# Side-chain replacements in a nanobody against a Phyllobacteriaceae Tat pathway signal sequence domain protein

The starting design is a nanobody (VHH) modelled against a Tat pathway signal sequence domain protein from Phyllobacteriaceae. It lies across the target's strands, using CDR2, CDR3 and part of its framework. All structures are computed rather than measured, so every effect on binding is a prediction.

Target sequence: MVGSLRRLYPASTAALLALTSFSPATALAAQTQAQSAHDISVELNKLEPLGKGCRAYVVVDNATDAAYSVLKLDIVLFRPDGVIDRRIAIDLGPLPANKKDVKTFDLEATPCSQIGSMFVNDVLECKSGEQDVSDCLDRFAVSSRGPATLSK

Starting nanobody: QVQLQESGGGLVQPGGSLRLSCAASGDNFDKYTMGWYRQAPGHQRELVAVKGARGRAAYTESVKGRFTISRDNARKMVYLQMNSLKPEDTAVYYCNAAIPTRGPRLYEWEDYWGQGTQVTVSS

Co-folded model of the target and the binder:
């Protein structure tokens, strides 16, 4: 009686091999989240000390067929304790179609340690060629790789 | 190019509420970032709330959850609803309109100010 029950269990071990096929699906989730949300990504990549100030590295990835000549942003800087430190206005343009760019901005009076977060308060100007684009705040996603956050 | 006039300040007990109003005149109201600053005696003027034409508002930490900035572009009005007021909120409150101008790497802000309205929270 014992030998026939042991032979049935080898078929059960073959079914466990099907559970290992989950690995390909994990790469899909990360890719779809980043690409399906917005056509333009704006990443605060690094804050680098520069004298008494800070150099911000912003990676802008325009995954669209449209070029943008101007993308001017109103940005509020928060200290780590959440006090508003200052406002800045920056232009991320020009953004060529289907191209990733690195933009740098030097904050001469603001040490990197004083930057807790950056908040995109508004889009001040947005153009594709000479045409104004009115919905630009909705056309890009923001992210950060460092301890300072970037939000909208 | 824009002129600003605040109203709605006054004396209020701790825990009370006030609504400040700012009337703007001039062209291109929609192009300005609007904000509220405050200045207590012996302190620097501080930005407490800011709102662009379309985006979310930003608040300094000490007022977050208690103050709400809003704007009515058709009437060229900006408001600051102040709830759960504390003695520390006692200050002259200034309406601000700002628009970027030319600058070497970052754009400078051109700022326009109202005359201010006093808010006093009695202890």
């Amino acid at each position: 009686m014992v030998g026939s029950l042991r032979r049935l269990y080898p078929a059960s071990t073959a079914a466990l091999l099907a559970l290992t096929s989950f690995s390909p699906a994990t790469a899909l989730a990360a890719q779809t989240q980043a690409q399906s949300a917005h056509d333009i990504s704006v990443e605060l990549n690094k804050l680098e000390p520069l004298g008494k100030g800070c150099r911000a590295y912003v990676v802008v990835d325009n995954a669209t067929d449209a070029a943008y000549s101007v993308l001017k942003l109103d940005i509020v800087l928060f200290r780590p304790d959440g006090v508003i430190d200052r406002r800045i206005a920056i232009d991320l343009g020009p953004l060529p179609a289907n191209k990733k760019d690195v933009k740098t901005f030097d904050l001469e009076a603001t040490p990197c340690s004083q930057i807790g977060s950056m908040f995109v308060n508004d889009v001040l100007e947005c153009k594709s060629g000479e045409q104004d684009v009115s919905d630009c705040l909705d056309r890009f996603a923001v992210s950060s790789r460092g301890p300072a956050t970037l939000s909208k | 190019q824009v002129q600003l006039q605040e109203s709605g300040g006054g004396l209020v007990q701790p825990g009370g509420s006030l609504r400040l109003s700012c009337a703007a005149s001039g062209d291109n109201f929609d192009k300005y970032t609007m904000g509220w600053y405050r200045q207590a005696p012996g302190h620097q003027r501080e930005l407490v709330a800011v709102k662009g034409a379309r985006g979310r508002a930003a608040y300094t930490e000490s007022v977050k959850g208690r103050f709400t900035i809003s704007r009515d572009n058709a009437r060229k009005m900006v408001y600051l609803q102040m709830n759960s007021l504390k003695p520390e909120d006692t200050a002259v409150y200034y309406c601000n309109a700002a628009i970027p101008t030319r600058g070497p790497r970052l754009y400078e802000w051109e700022d326009y100010w109202g005359q201010g309205t006093q808010v006093t929270v009695s202890s």

Numbering is sequential along each chain. In CDR3, Y107 pairs with the backbone of target A89, W109 lies against target D74, R87, I88, A89 and L124, and D111 forms a salt bridge with target R87. CDR2 meets target F119 and D122, while framework residues Y37, L47, T60 and E61 cover target G82, I84 and R87.

## Design 1: T33R

Arginine replaces T33, a CDR1 residue that hydrogen-bonds to target D74. With this replacement, the nanobody is predicted to bind far more loosely. It can no longer be placed reliably on the target, perhaps because arginine is too long for this site.

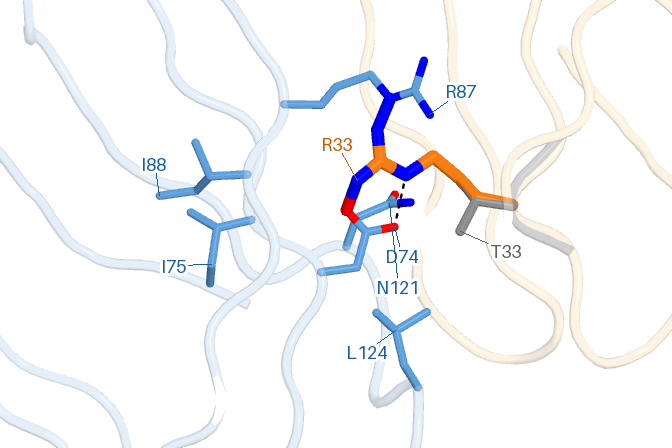
T33R is shown near target D74, R87 and L124, with the old side chain gray, the new one orange and target residues blue. Dashes in these pictures mark polar contacts in a single prediction; the text counts only contacts that most of the models share.

## Design 2: R105G

Glycine replaces R105 of CDR3, which only grazes target F105. The expected result is improved binding, and this design becomes the current lead. G105 makes no lasting contact, and binder A58 and L106 lose their packing on target F78 and L107, respectively. The contacts do not explain the gain, although glycine may let the loop bend more easily.

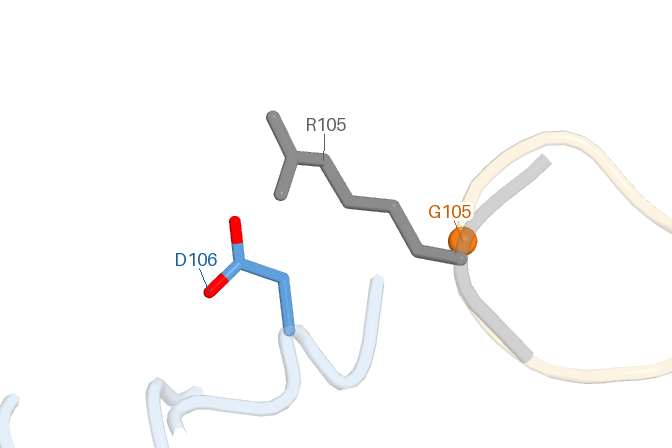
R105G is shown with target D106.

## Design 3: R54D

Aspartate replaces R54 of CDR2, which brushes target D122. In the model, this mutant looks like a large step backward. Although binder V50 gains packing on target R87, D54 puts a negative charge beside target D122, making repulsion the likely cause.

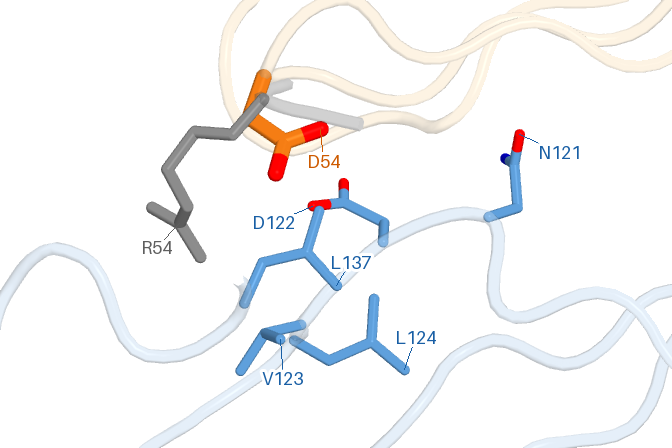
R54D is shown with target N121, D122, V123, L124 and L137.

## Design 4: G55P

Proline replaces G55 of CDR2, whose backbone hydrogen-bonds to target D122. Once it is in place, predicted binding is much weaker. P55 has no stable contact, and binder T33 loses its bond to target D74, despite new packing by binder V50, R54 and R56. Proline lacks an amide hydrogen and restricts the backbone, so it probably distorts this turn.

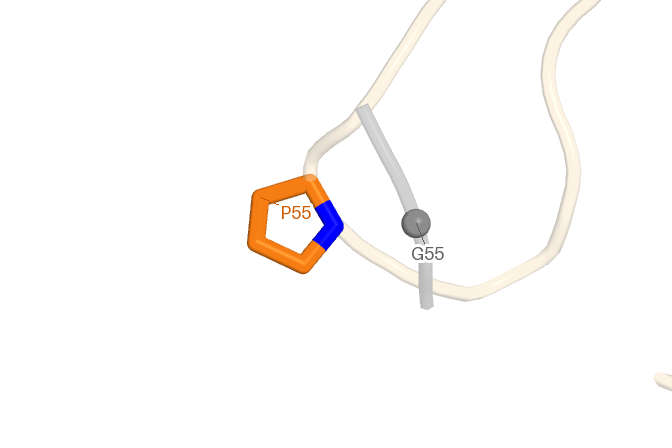
G55P is shown with the previous binder superimposed on the new pose.

## Design 5: A58Y

Tyrosine replaces A58 of CDR2, which rests against target V76 and F119. Taking on this replacement would bring a large loss of predicted binding. No reliable arrangement of the complex emerges, suggesting that a hydrophobic space suited to a methyl group cannot hold a ring.

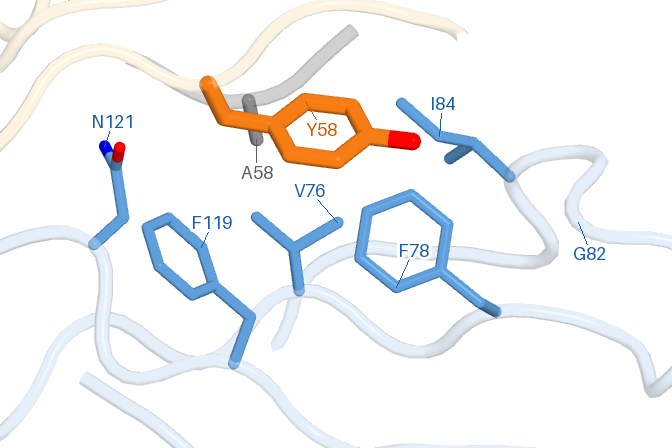
A58Y is shown among target residues including V76, F78, I84 and F119.

## Design 6: Y107L

Leucine replaces Y107 of CDR3, which lies along target K72, A89, I90 and D91. The modelled mutant looks like an improvement and becomes the current lead, retaining R105G. Leucine gives up target D91 but keeps the other contacts and the backbone pairing. Binder G105 now pairs with the backbone of target D91, binder L106 shifts from target F105 to target L107, and binder R54 forms a salt bridge with target D138. The smaller side chain may let CDR3 settle along the strand.

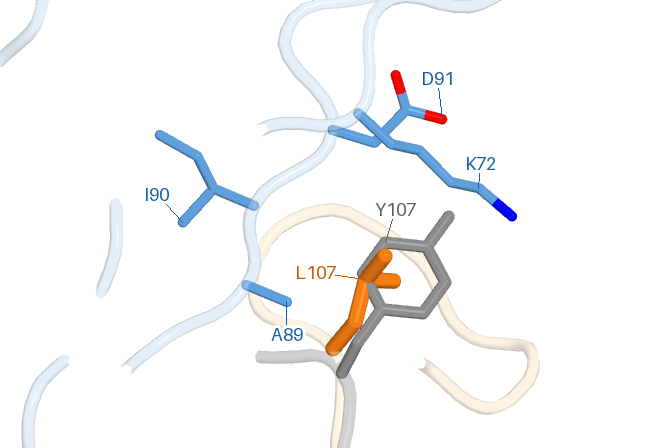
Y107L is shown with target K72, A89, I90 and D91.

## Design 7: R54W and L107V

Tryptophan replaces binder R54, the partner of target D138, and valine replaces binder L107, which touches target K72, A89 and I90. With both in place, the nanobody is predicted to bind more loosely. The backbones of W54 and G55 bond to target D122, but the salt bridge disappears and valine falls short of target I90. Either loss could be responsible.

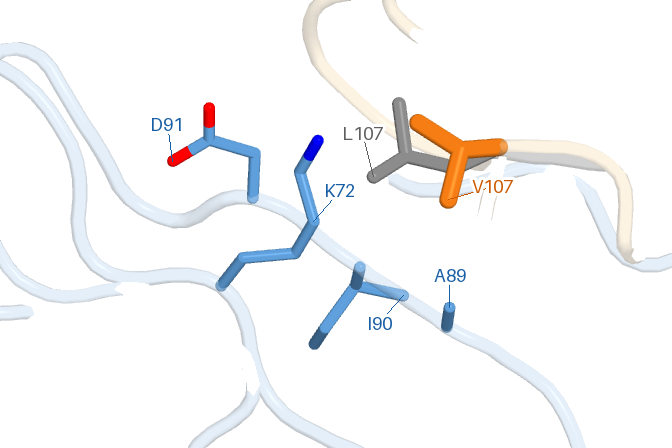
L107V is shown with target K72, A89, I90 and D91.

## Design 8: A57T

Threonine replaces A57 of CDR2, which has only glancing contact with target F119. The computed result is a loss of binding. The T57 backbone bonds to target N121, while binder R54 trades its salt bridge to target D138 for contacts with D122 and V123. The branched side chain may shift CDR2 unfavorably.

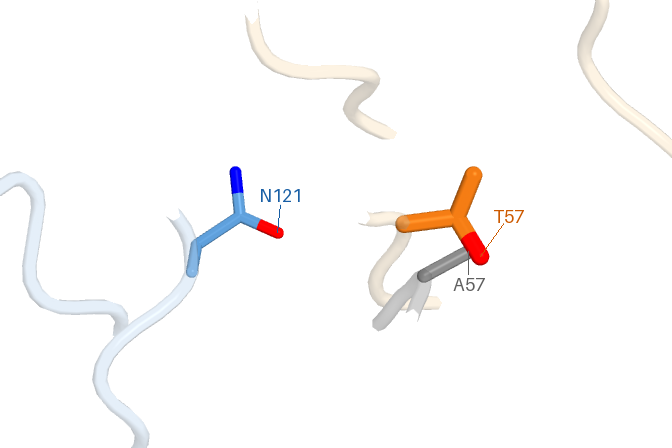
A57T is shown with target N121.

## Design 9: A57W

Tryptophan replaces the same alanine at the edge of target F119. This mutant also looks like a step backward in predicted binding. Its backbone bonds to target N121, but the R54 salt bridge is again lost, and binder R56 leaves target F119 and K152 for N121 and L137. Both larger residues thus appear to disturb their neighbors while adding only backbone bonding of their own.

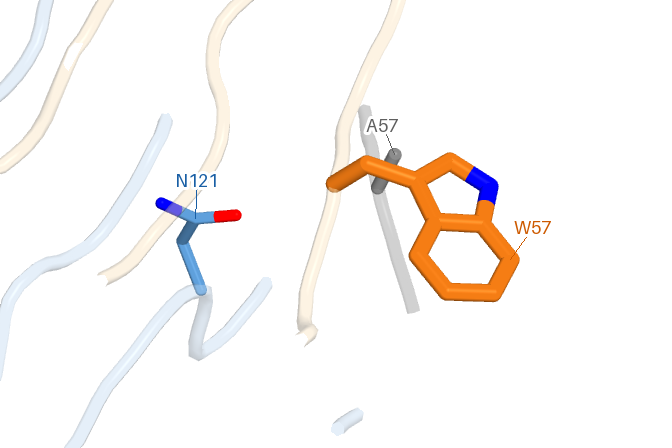
A57W is shown with target N121.

## Design 10: P100L

Leucine replaces P100 of CDR3, which sits against target L124. Once it is introduced, modelled binding is far looser. Leucine keeps that contact and reaches target A89, but binder G105 loses its pairing with target D91, and binder L106 leaves target I88 and L107. Proline probably holds the loop in a shape that supports those contacts.

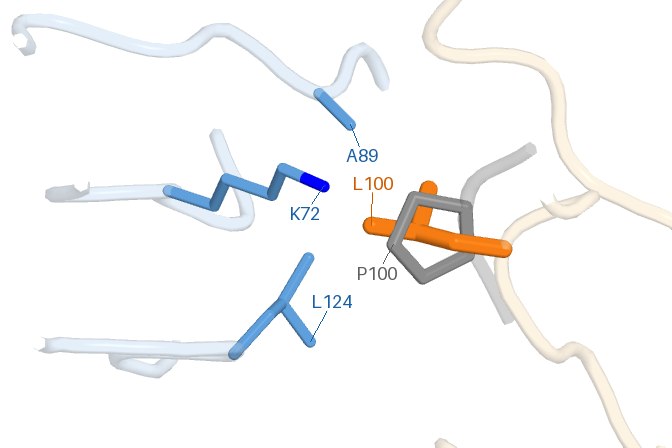
P100L is shown with target K72, A89 and L124.

## Design 11: T33V and R56G

Valine replaces binder T33, which bonds to target D74, and glycine replaces binder R56, which touches target F119 and bonds to the K152 backbone. Together they are expected to improve binding, and both join the current lead. V33 packs against target D74, G56 only skims target N121, and the R54 salt bridge is lost, so that bridge is apparently dispensable. Valine preserves threonine's shape and glycine may relax the CDR2 turn, but their contributions cannot be separated.

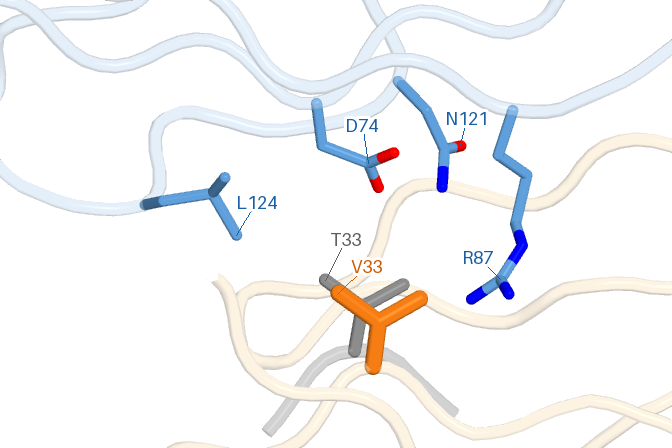
T33V is shown with target D74, R87, N121 and L124.

## Design 12: L107F and W109L

Phenylalanine replaces binder L107, now against target K72 and A89, and leucine replaces binder W109, which spans target D74, R87, I88, A89 and L124. The double mutant looks like a major setback in the model. F107 keeps the local contacts, but L109 touches only target R87, without the bond to its backbone, and binder G105 releases target D91. Losing the broad indole ring is a plausible cause, though F107 may contribute.

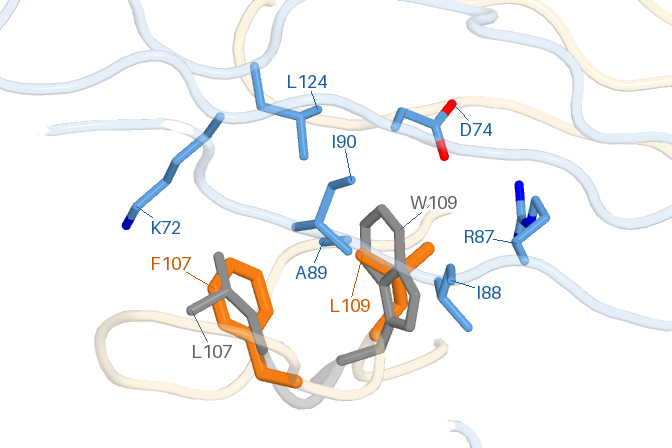
W109L and L107F are shown near target K72, D74, R87, A89 and L124.

## Design 13: A53P

Proline replaces A53 of CDR2, whose backbone bonds to target D122. With this replacement, the nanobody is predicted to bind more tightly, and the design becomes the current lead. The ring rests on target D122 and L124, binder R54 reaches target V123 and V133, and the G56 backbone bonds to target N121, although binder A58 leaves target V76. Proline may both add packing and fix the loop in a suitable shape.

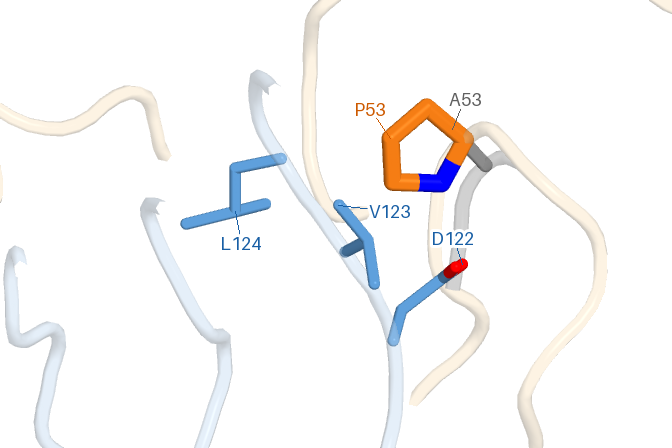
A53P is shown with target D122, V123 and L124.

## Design 14: G103L and D111L

Leucines replace binder G103, which grazes target K72 and D91, and binder D111, the salt-bridge partner of target R87. Were the nanobody to take on both, the predicted result would be weaker binding. L103 finds no stable contact, L111 scarcely reaches target R87, and binder G105 loses its pairing with target D91. The missing charge, an altered loop shape or both may be responsible.

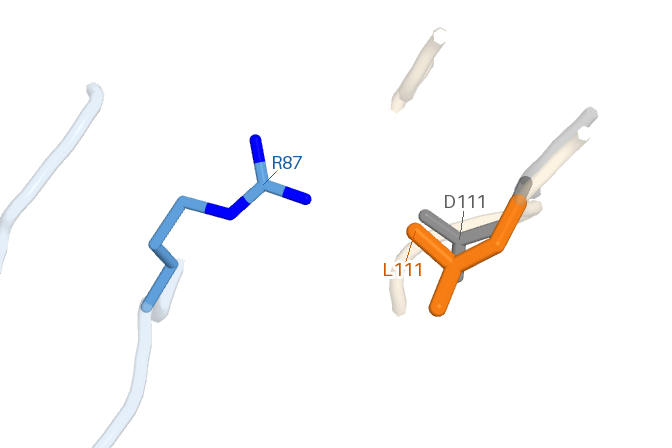
D111L is shown with target R87.

## Design 15: I99R

Arginine replaces I99 of CDR3, which has no persistent target contact. In predicted binding the mutant looks essentially unchanged, and the current lead stays. Binder V50 gains packing on target R87, but R99 itself remains unengaged, which probably explains the tolerance.

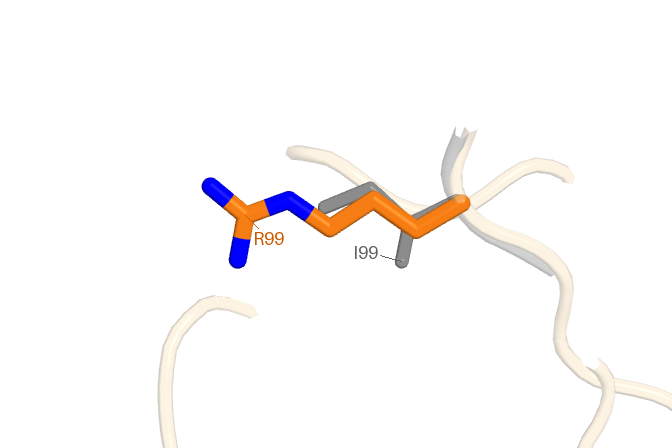
I99R is shown in close-up.

## The final design

The best design is design 13, carrying T33V, A53P, R56G, R105G and Y107L. Its interface is modelled with confidence, and its predicted binding is far better than that of the start.

Final nanobody: QVQLQESGGGLVQPGGSLRLSCAASGDNFDKYVMGWYRQAPGHQRELVAVKGPRGGAAYTESVKGRFTISRDNARKMVYLQMNSLKPEDTAVYYCNAAIPTRGPGLLEWEDYWGQGTQVTVSS

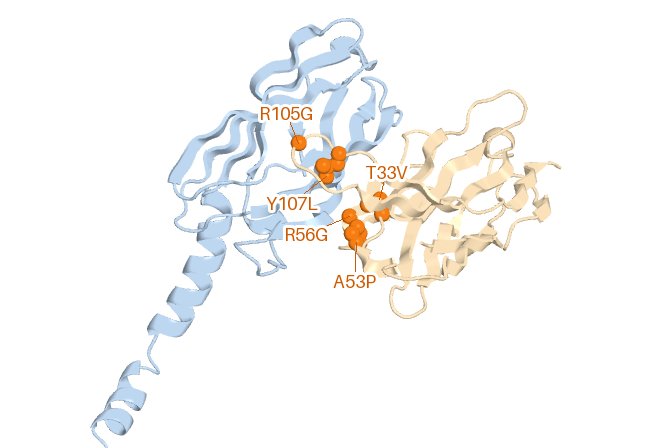
The final complex is shown with the target pale blue, the binder pale orange and side chains that differ from the start as orange spheres.

## What this target wants from a binder

The predictions favor a CDR3 that follows the target strand from R87 to D91. On the binder, this means glycine at 105 and leucine at 107 for backbone pairing, L106 for packing and proline at 100, probably for shape. The broad ring of W109 and the charge of D111 appear worth keeping, though neither is tested alone. Framework residues Y37, L47, T60 and E61 keep their contacts but are untested.

Around target N121 and D122, the predictions favor a compact CDR2 that bonds through its backbone, with proline at 53, glycine at 55 and alanine at 57 and 58. Arginine suits binder position 54, and valine at 33 with glycine at 56 is favored as a pair.

They disfavor a negative charge beside target D122, proline at binder position 55, leucine at 100, and larger side chains at 33, 57 or 58.